Side-chain swaps in a helical minibinder against HisF

A proline set within a helix, next to a phenylalanine, marks this site on imidazole glycerol phosphate synthase subunit HisF from Pseudomonadota. All structures and effects described here come from computation, with none measured experimentally.

Target: MTTPRELVNSFYESIIKGDMELYQSIIHDDYEVSVPANRGVLSGTYGREKVLNEVFPTVVGKLNLEDFTFCKNFKIMCEDENWIVVICEAEGTSISGERYDQTYAHLFSFQDEKIRRLIEFQDTALADRALWGNDTPFVEPDKPFTY

Starting binder: GMSPRKKVIFEDLIKQLGRLEKLEEKVDERIEENKDDDEDSEETKKLEKQRLKLKRAANMVEYMILNIIESELQQ

Modelled complex:
């Protein structure tokens, strides 16, 4: 029995270690990531295939991984039977040379002892300036954001 | 063929992997230089941590590159 809190801890462990096998093992077959921004490189809802092959690689490709930490700290802010809400901090630089010291709000939901959905809020002004710049193409979502 | 969007991702990842591998080589060389007298030094401990971080990052990037290639071959 893998609990929701254990799944959240494993999620951040997988990202800190770059362990894509662990990451894939804890996400649901129907996993979705939503970025509720109205514009930007990431905007809308992305299914498992696009997350693994487009969304995550797009972010990774724009970072200086030698000095970037995806999760310096995180704290579970609240939870109920359906959701865990986390604030987490990342720090480091992008390939642009700018600091990308991002703060995320991550909302996790669960199904079948897997992470079913992640809603990711972030500082989009920072992302536009430091991470994406003018030359990162839009990633077409599978569907619009809904909560 | 590979869409323009996937080409951008692929090119970014290839550049990232090359850079990470070169950095890993430099760190390996520095650790080897410290092997006789400085093996337990604070510098060597810091270099070992950096080596692990670089290896993890390179493995992740390689995994992503291979997934993109596999996705293109299956269509």
């Amino acid at each position: 029995m893998t609990t929701p809190r254990e799944l959240v801890n494993s999620f951040y462990e997988s990202i800190i270690k770059g362990d894509m096998e662990l990451y894939q093992s804890i996400i649901h077959d129907d996993y979705e990531v939503s970025v509720p921004a109205n514009r930007g490189v990431l905007s809308g809802t992305y299914g498992r295939e696009k997350v693994l092959n487009e969304v995550f690689p797009t972010v990774v490709g724009k970072l200086n991984l030698e000095d970037f930490t995806f999760c310096k700290n995180f704290k579970i802010m609240c939870e109920d039977e359906n959701w865990i809400v986390v604030i987490c901090e990342a720090e480091g630089t992008s390939i642009s040379g700018e600091r990308y010291d991002q703060t995320y709000a991550h909302l996790f939901s669960f199904q079948d002892e897997k992470i079913r959905r992640l809603i990711e809020f972030q500082d989009t002004a920072l992302a536009d300036r430091a991470l994406w710049g003018n030359d990162t193409p839009f990633v077409e979502p599978d569907k619009p954001f809904t909560y | 063929g590979m869409s323009p969007r996937k080409k951008v991702i692929f090119e970014d990842l290839i550049k990232q992997l090359g850079r990470l591998e070169k950095l890993e080589e430099k760190v390996d060389e520095r650790i080897e230089e410290n092997k006789d007298d400085d093996e337990d030094s604070e510098e060597t401990k810091k270099l070992e941590k950096q080596r692990l971080k670089l290896k993890r990052a390179a493995n992740m990037v390689e995994y992503m590159i291979l997934n993109i290639i596999e996705s293109e071959l299956q269509q």

The 75-residue binder lays two helices across target F56, P57 and V60 and the loop that follows. Residues belong to the binder unless labelled as the target's. Each round is compared with the parent sequence, the best design up to that point.

Round 1. L54I with V61E is expected to give a much weaker binder and is dropped. In helix 2, I54 keeps the leucine's contact with target E66. E61 presses against target V60 and L65, which the valine only grazed, so a charge in greasy surroundings is the likelier cost.

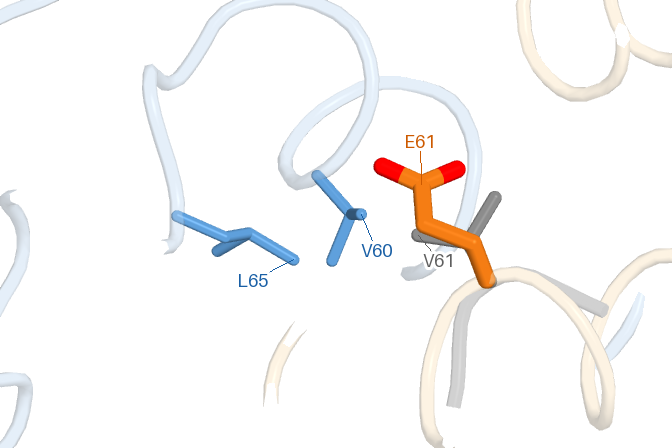
V61E beside target V60 and L65, with the old side chain gray, the new one orange and target residues blue. These views use one predicted model apiece and draw its polar contacts as dashes; the discussion ignores those that don't recur across predictions.

Round 2. R19E with L54F underperforms in silico, and the parent sequence stays. F54 still meets target E66, but E19, in helix 1, gives up the arginine's salt bridge to that residue and its hydrogen bond to target N64. An acid probably suits this acidic loop poorly.

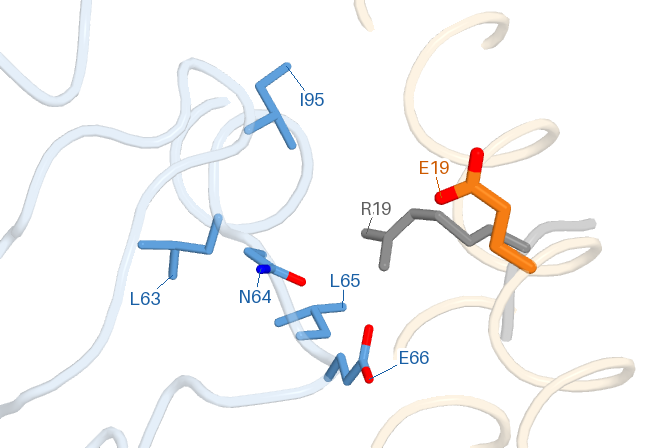
R19E near target N64 and E66.

Round 3. I9N and Q16Y bring a large predicted loss and are discarded. In the parent sequence, I9 rests on target E54 and P57, while Q16 hydrogen-bonds to the backbone of target V60 and L63. The variant cannot be placed reliably on the target, leaving the cause unresolved.

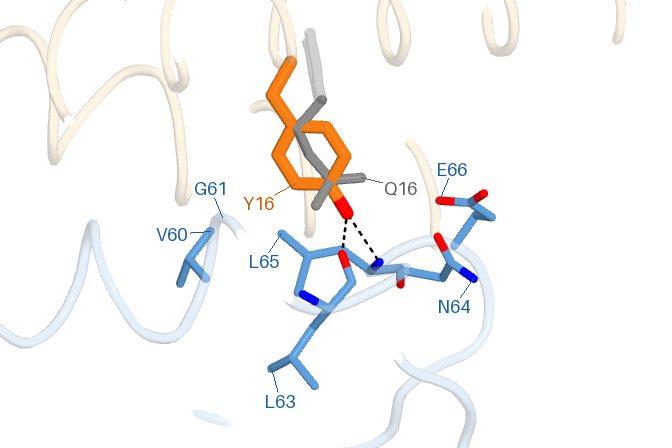
Q16Y near target V60, L63 and L65.

Round 4. Y63W, M64F and N67H, all in helix 2, are predicted to boost binding and form the new parent sequence. W63 loses the tyrosine's hydrogen bond to target Q24 but extends its packing to target L52. F64 covers target M20, F56 and P57, as the methionine did, while releasing target V60. H67 meets target L52 and hydrogen-bonds to target N53, where the asparagine made little contact. Broad rings plausibly cover this largely nonpolar patch better, though no single swap can be credited.

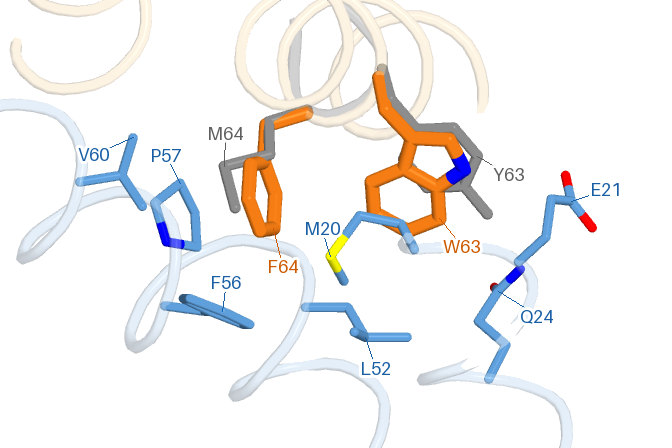
M64F and Y63W against target M20, Q24, L52, F56 and P57.

Round 5. Q16L, K53N and N59K leave predicted binding about level and are not adopted. L16 trades backbone hydrogen bonds for packing on target V60 and L65. N53 lets go of target E66, D67 and F68, and K59 merely brushes target G18 and D19. The lost polar contacts may be dispensable or offset by the leucine.

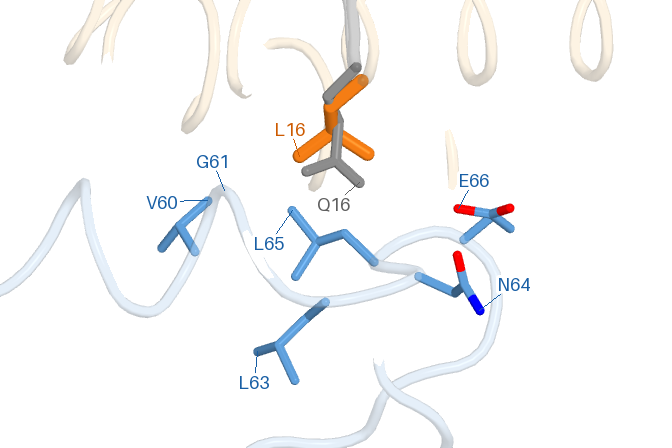
Q16L beside target V60, L63 and L65.

Round 6. R5M, L20K and F64V underperform badly in silico, so none is kept. M5 loses the salt bridge to target E54, and K20 gives up the leucine's hydrophobic packing on target L65. V64 gains target V60 but no longer reaches target M20. Any of these could contribute.

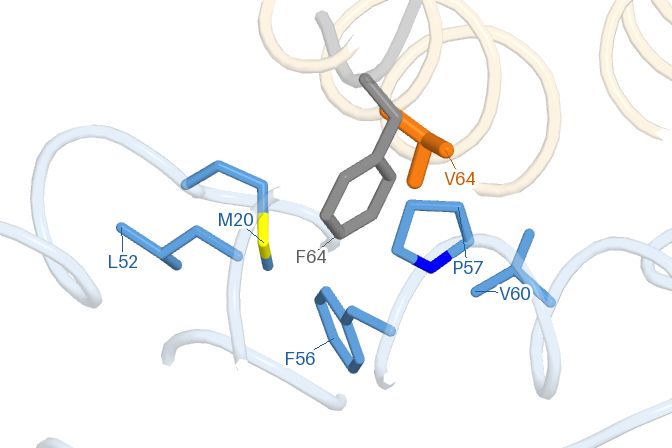
F64V near target M20, F56, P57 and V60.

Round 7. With R56E and F64D, the design is expected to be a far weaker binder and is set aside. E56 removes a like-charge pairing with target K17, which should help. D64, however, touches only target P57, abandoning target M20 and F56. A short acid in this hydrophobic patch is the probable cause.

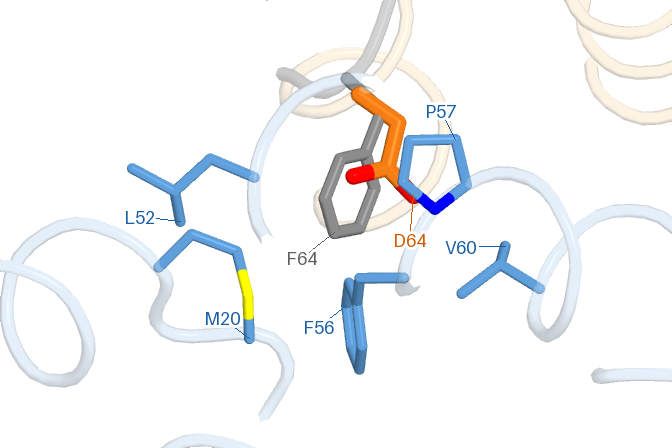
F64D near target M20, F56 and P57.

Round 8. K53R with M60Y is predicted to diminish binding sharply, and the parent sequence stands. R53 adds hydrogen bonds to target E66, D67 and T69. Y60, in helix 2, picks up target F56 but loses target L65. The rigid ring may fit less well than flexible methionine, and the extra hydrogen bonds do not rescue the pair.

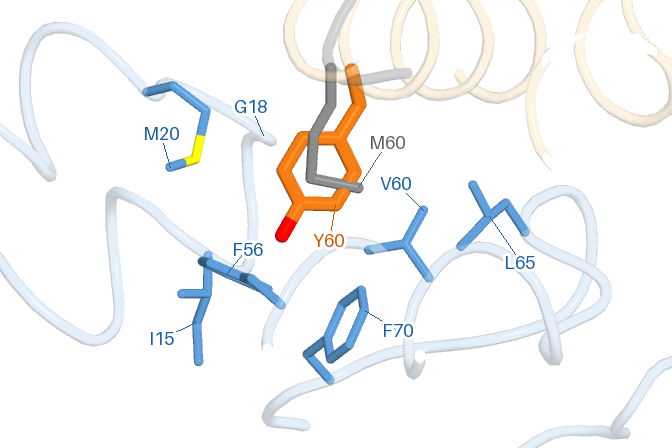
M60Y among target G18, M20, F56, V60, L65 and F70.

Round 9. R56Y, M60Y and F64V produce a large predicted loss and are rejected. Y56 lies against target I16 and K17 without the arginine's charge. Y60 loses target M20 and L65, and V64 loses target M20 and F56, suggesting a loosened hydrophobic core.

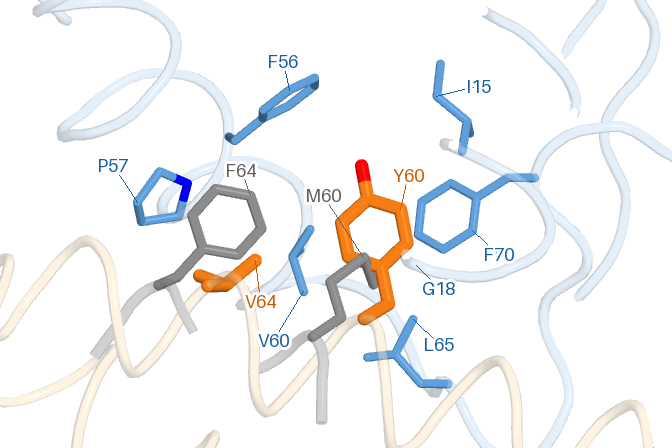
M60Y and F64V near target G18, F56, P57, V60 and F70.

Round 10. W63Y, I68Y and S71Q are expected to make a weaker binder and go no further. Y63 recovers its hydrogen bond to target Q24 but loses target L52. Y68 forfeits the isoleucine's hold on target P57, and Q71 hydrogen-bonds to target N53 but no longer to target E49. Reduced nonpolar contact may explain the decline.

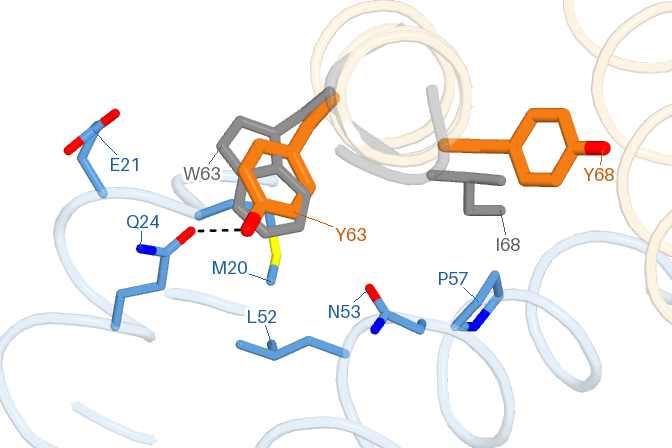
W63Y and I68Y near target M20, Q24, L52 and P57.

Round 11. L20V with R56D performs much like the parent sequence in silico and does not replace it. V20 preserves the contact with target L65. D56 removes the like-charge pairing but scarcely reaches target K17, perhaps explaining why the charge reversal brings no evident benefit.

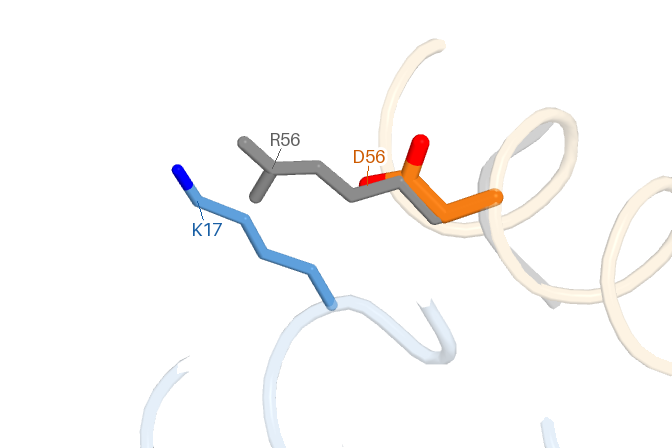
R56D near target K17.

Round 12. R5Q, V8A and H67F make little predicted difference and are not retained. In helix 1, Q5 and A8 both still touch target P137, although the salt bridge to target E54 disappears. F67 keeps target L52 and replaces the hydrogen bond to target N53 with packing. Neither polar contact appears essential.

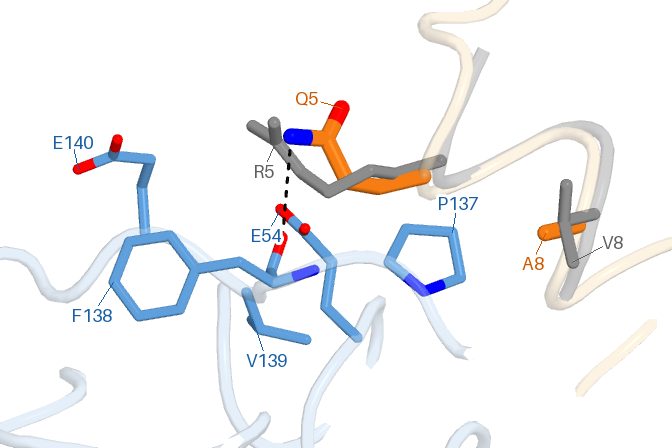
R5Q and V8A near target E54 and P137.

Round 13. M60L with F64V is predicted to diminish binding greatly, so the parent sequence remains. L60 gains target F56 but loses target V60 and L65, and V64 again falls short of target M20. Both side chains stay hydrophobic, suggesting that shape and reach matter too.

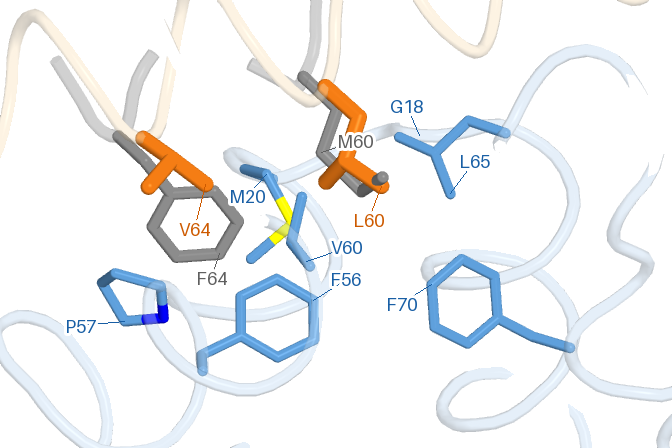
M60L and F64V among target M20, F56, P57, V60 and L65.

Round 14. Predicted binding is essentially unchanged by Q16L and R56N, which are not carried forward. L16 again substitutes packing on target V60 and L65 for backbone hydrogen bonds. N56 touches target K17 without repulsion, to no apparent advantage.

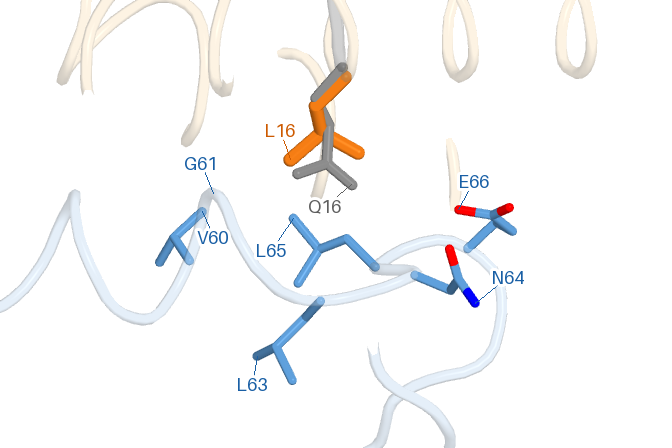
Q16L beside target V60, L63 and L65.

Round 15. D12V with Q50S is roughly neutral in silico, leaving the parent sequence in place. V12, in helix 1, still sits on target G61 but cannot form the aspartate's salt bridge to target K62, which thus seems expendable. Neither residue at position 50 makes lasting contact.

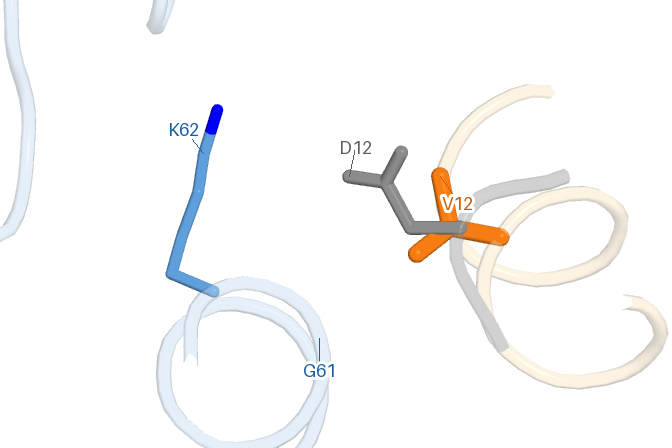
D12V beside target G61 and K62.

Round 16. A large predicted loss follows R56D with F64V, and the pair is dropped. D56 touches target K17, while V64 keeps target F56 and P57 but loses target M20. Because R56D was tolerated in round 11, the valine is the likely cause. As in every round replacing F64, I9 also leaves target E54, hinting at effects on the other helix.

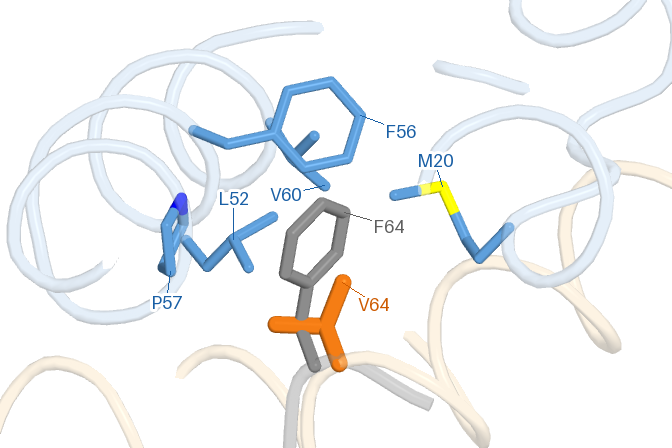
F64V near target M20, F56 and P57.

Round 17. R5T with L13F outperforms the parent sequence in silico and replaces it. T5 packs against target E54, giving up the salt bridge and the contact with target P137, which P4 now meets. F13, in helix 1, lies on target P57, V60 and G61, which the leucine hardly reached. This added hydrophobic coverage is a plausible source of the gain, although the swaps are not separated.

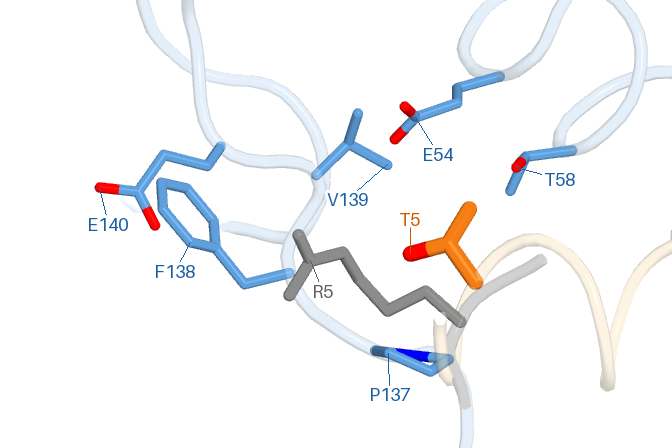
R5T near target E54, T58 and P137.

The best design overall carries R5T, L13F, Y63W, M64F and N67H. It has a confidently modelled interface and is expected to be a much stronger binder than the start.

Final binder: GMSPTKKVIFEDFIKQLGRLEKLEEKVDERIEENKDDDEDSEETKKLEKQRLKLKRAANMVEWFILHIIESELQQ

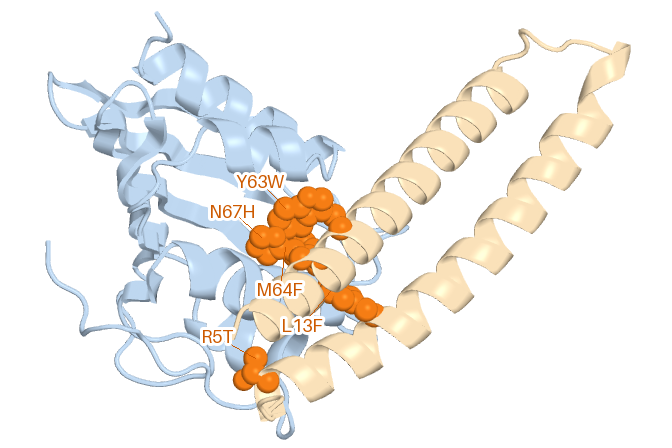
The final complex, with the target pale blue, the binder pale orange and side chains that differ from the start as orange spheres.

The predictions favor broad hydrophobic coverage of target M20, L52, F56, P57 and V60. The clearest preference is for a large nonpolar side chain at binder position 64, where phenylalanine serves and every design with valine or aspartate fares far worse. Around it, the favored set is methionine at 60, rings at 13, 63 and 67, and isoleucine at 9 and 68, though these are only varied alongside other swaps. Toward the target loop, arginine at 19 pairs with target E66, and position 16 accepts glutamine or leucine. Positions 5, 12 and 56 appear tolerant, with little predicted benefit from their charge pairings. The changes to avoid are shrinking residue 64, putting tyrosine at 60, and placing acids against the hydrophobic patch or beside target E66.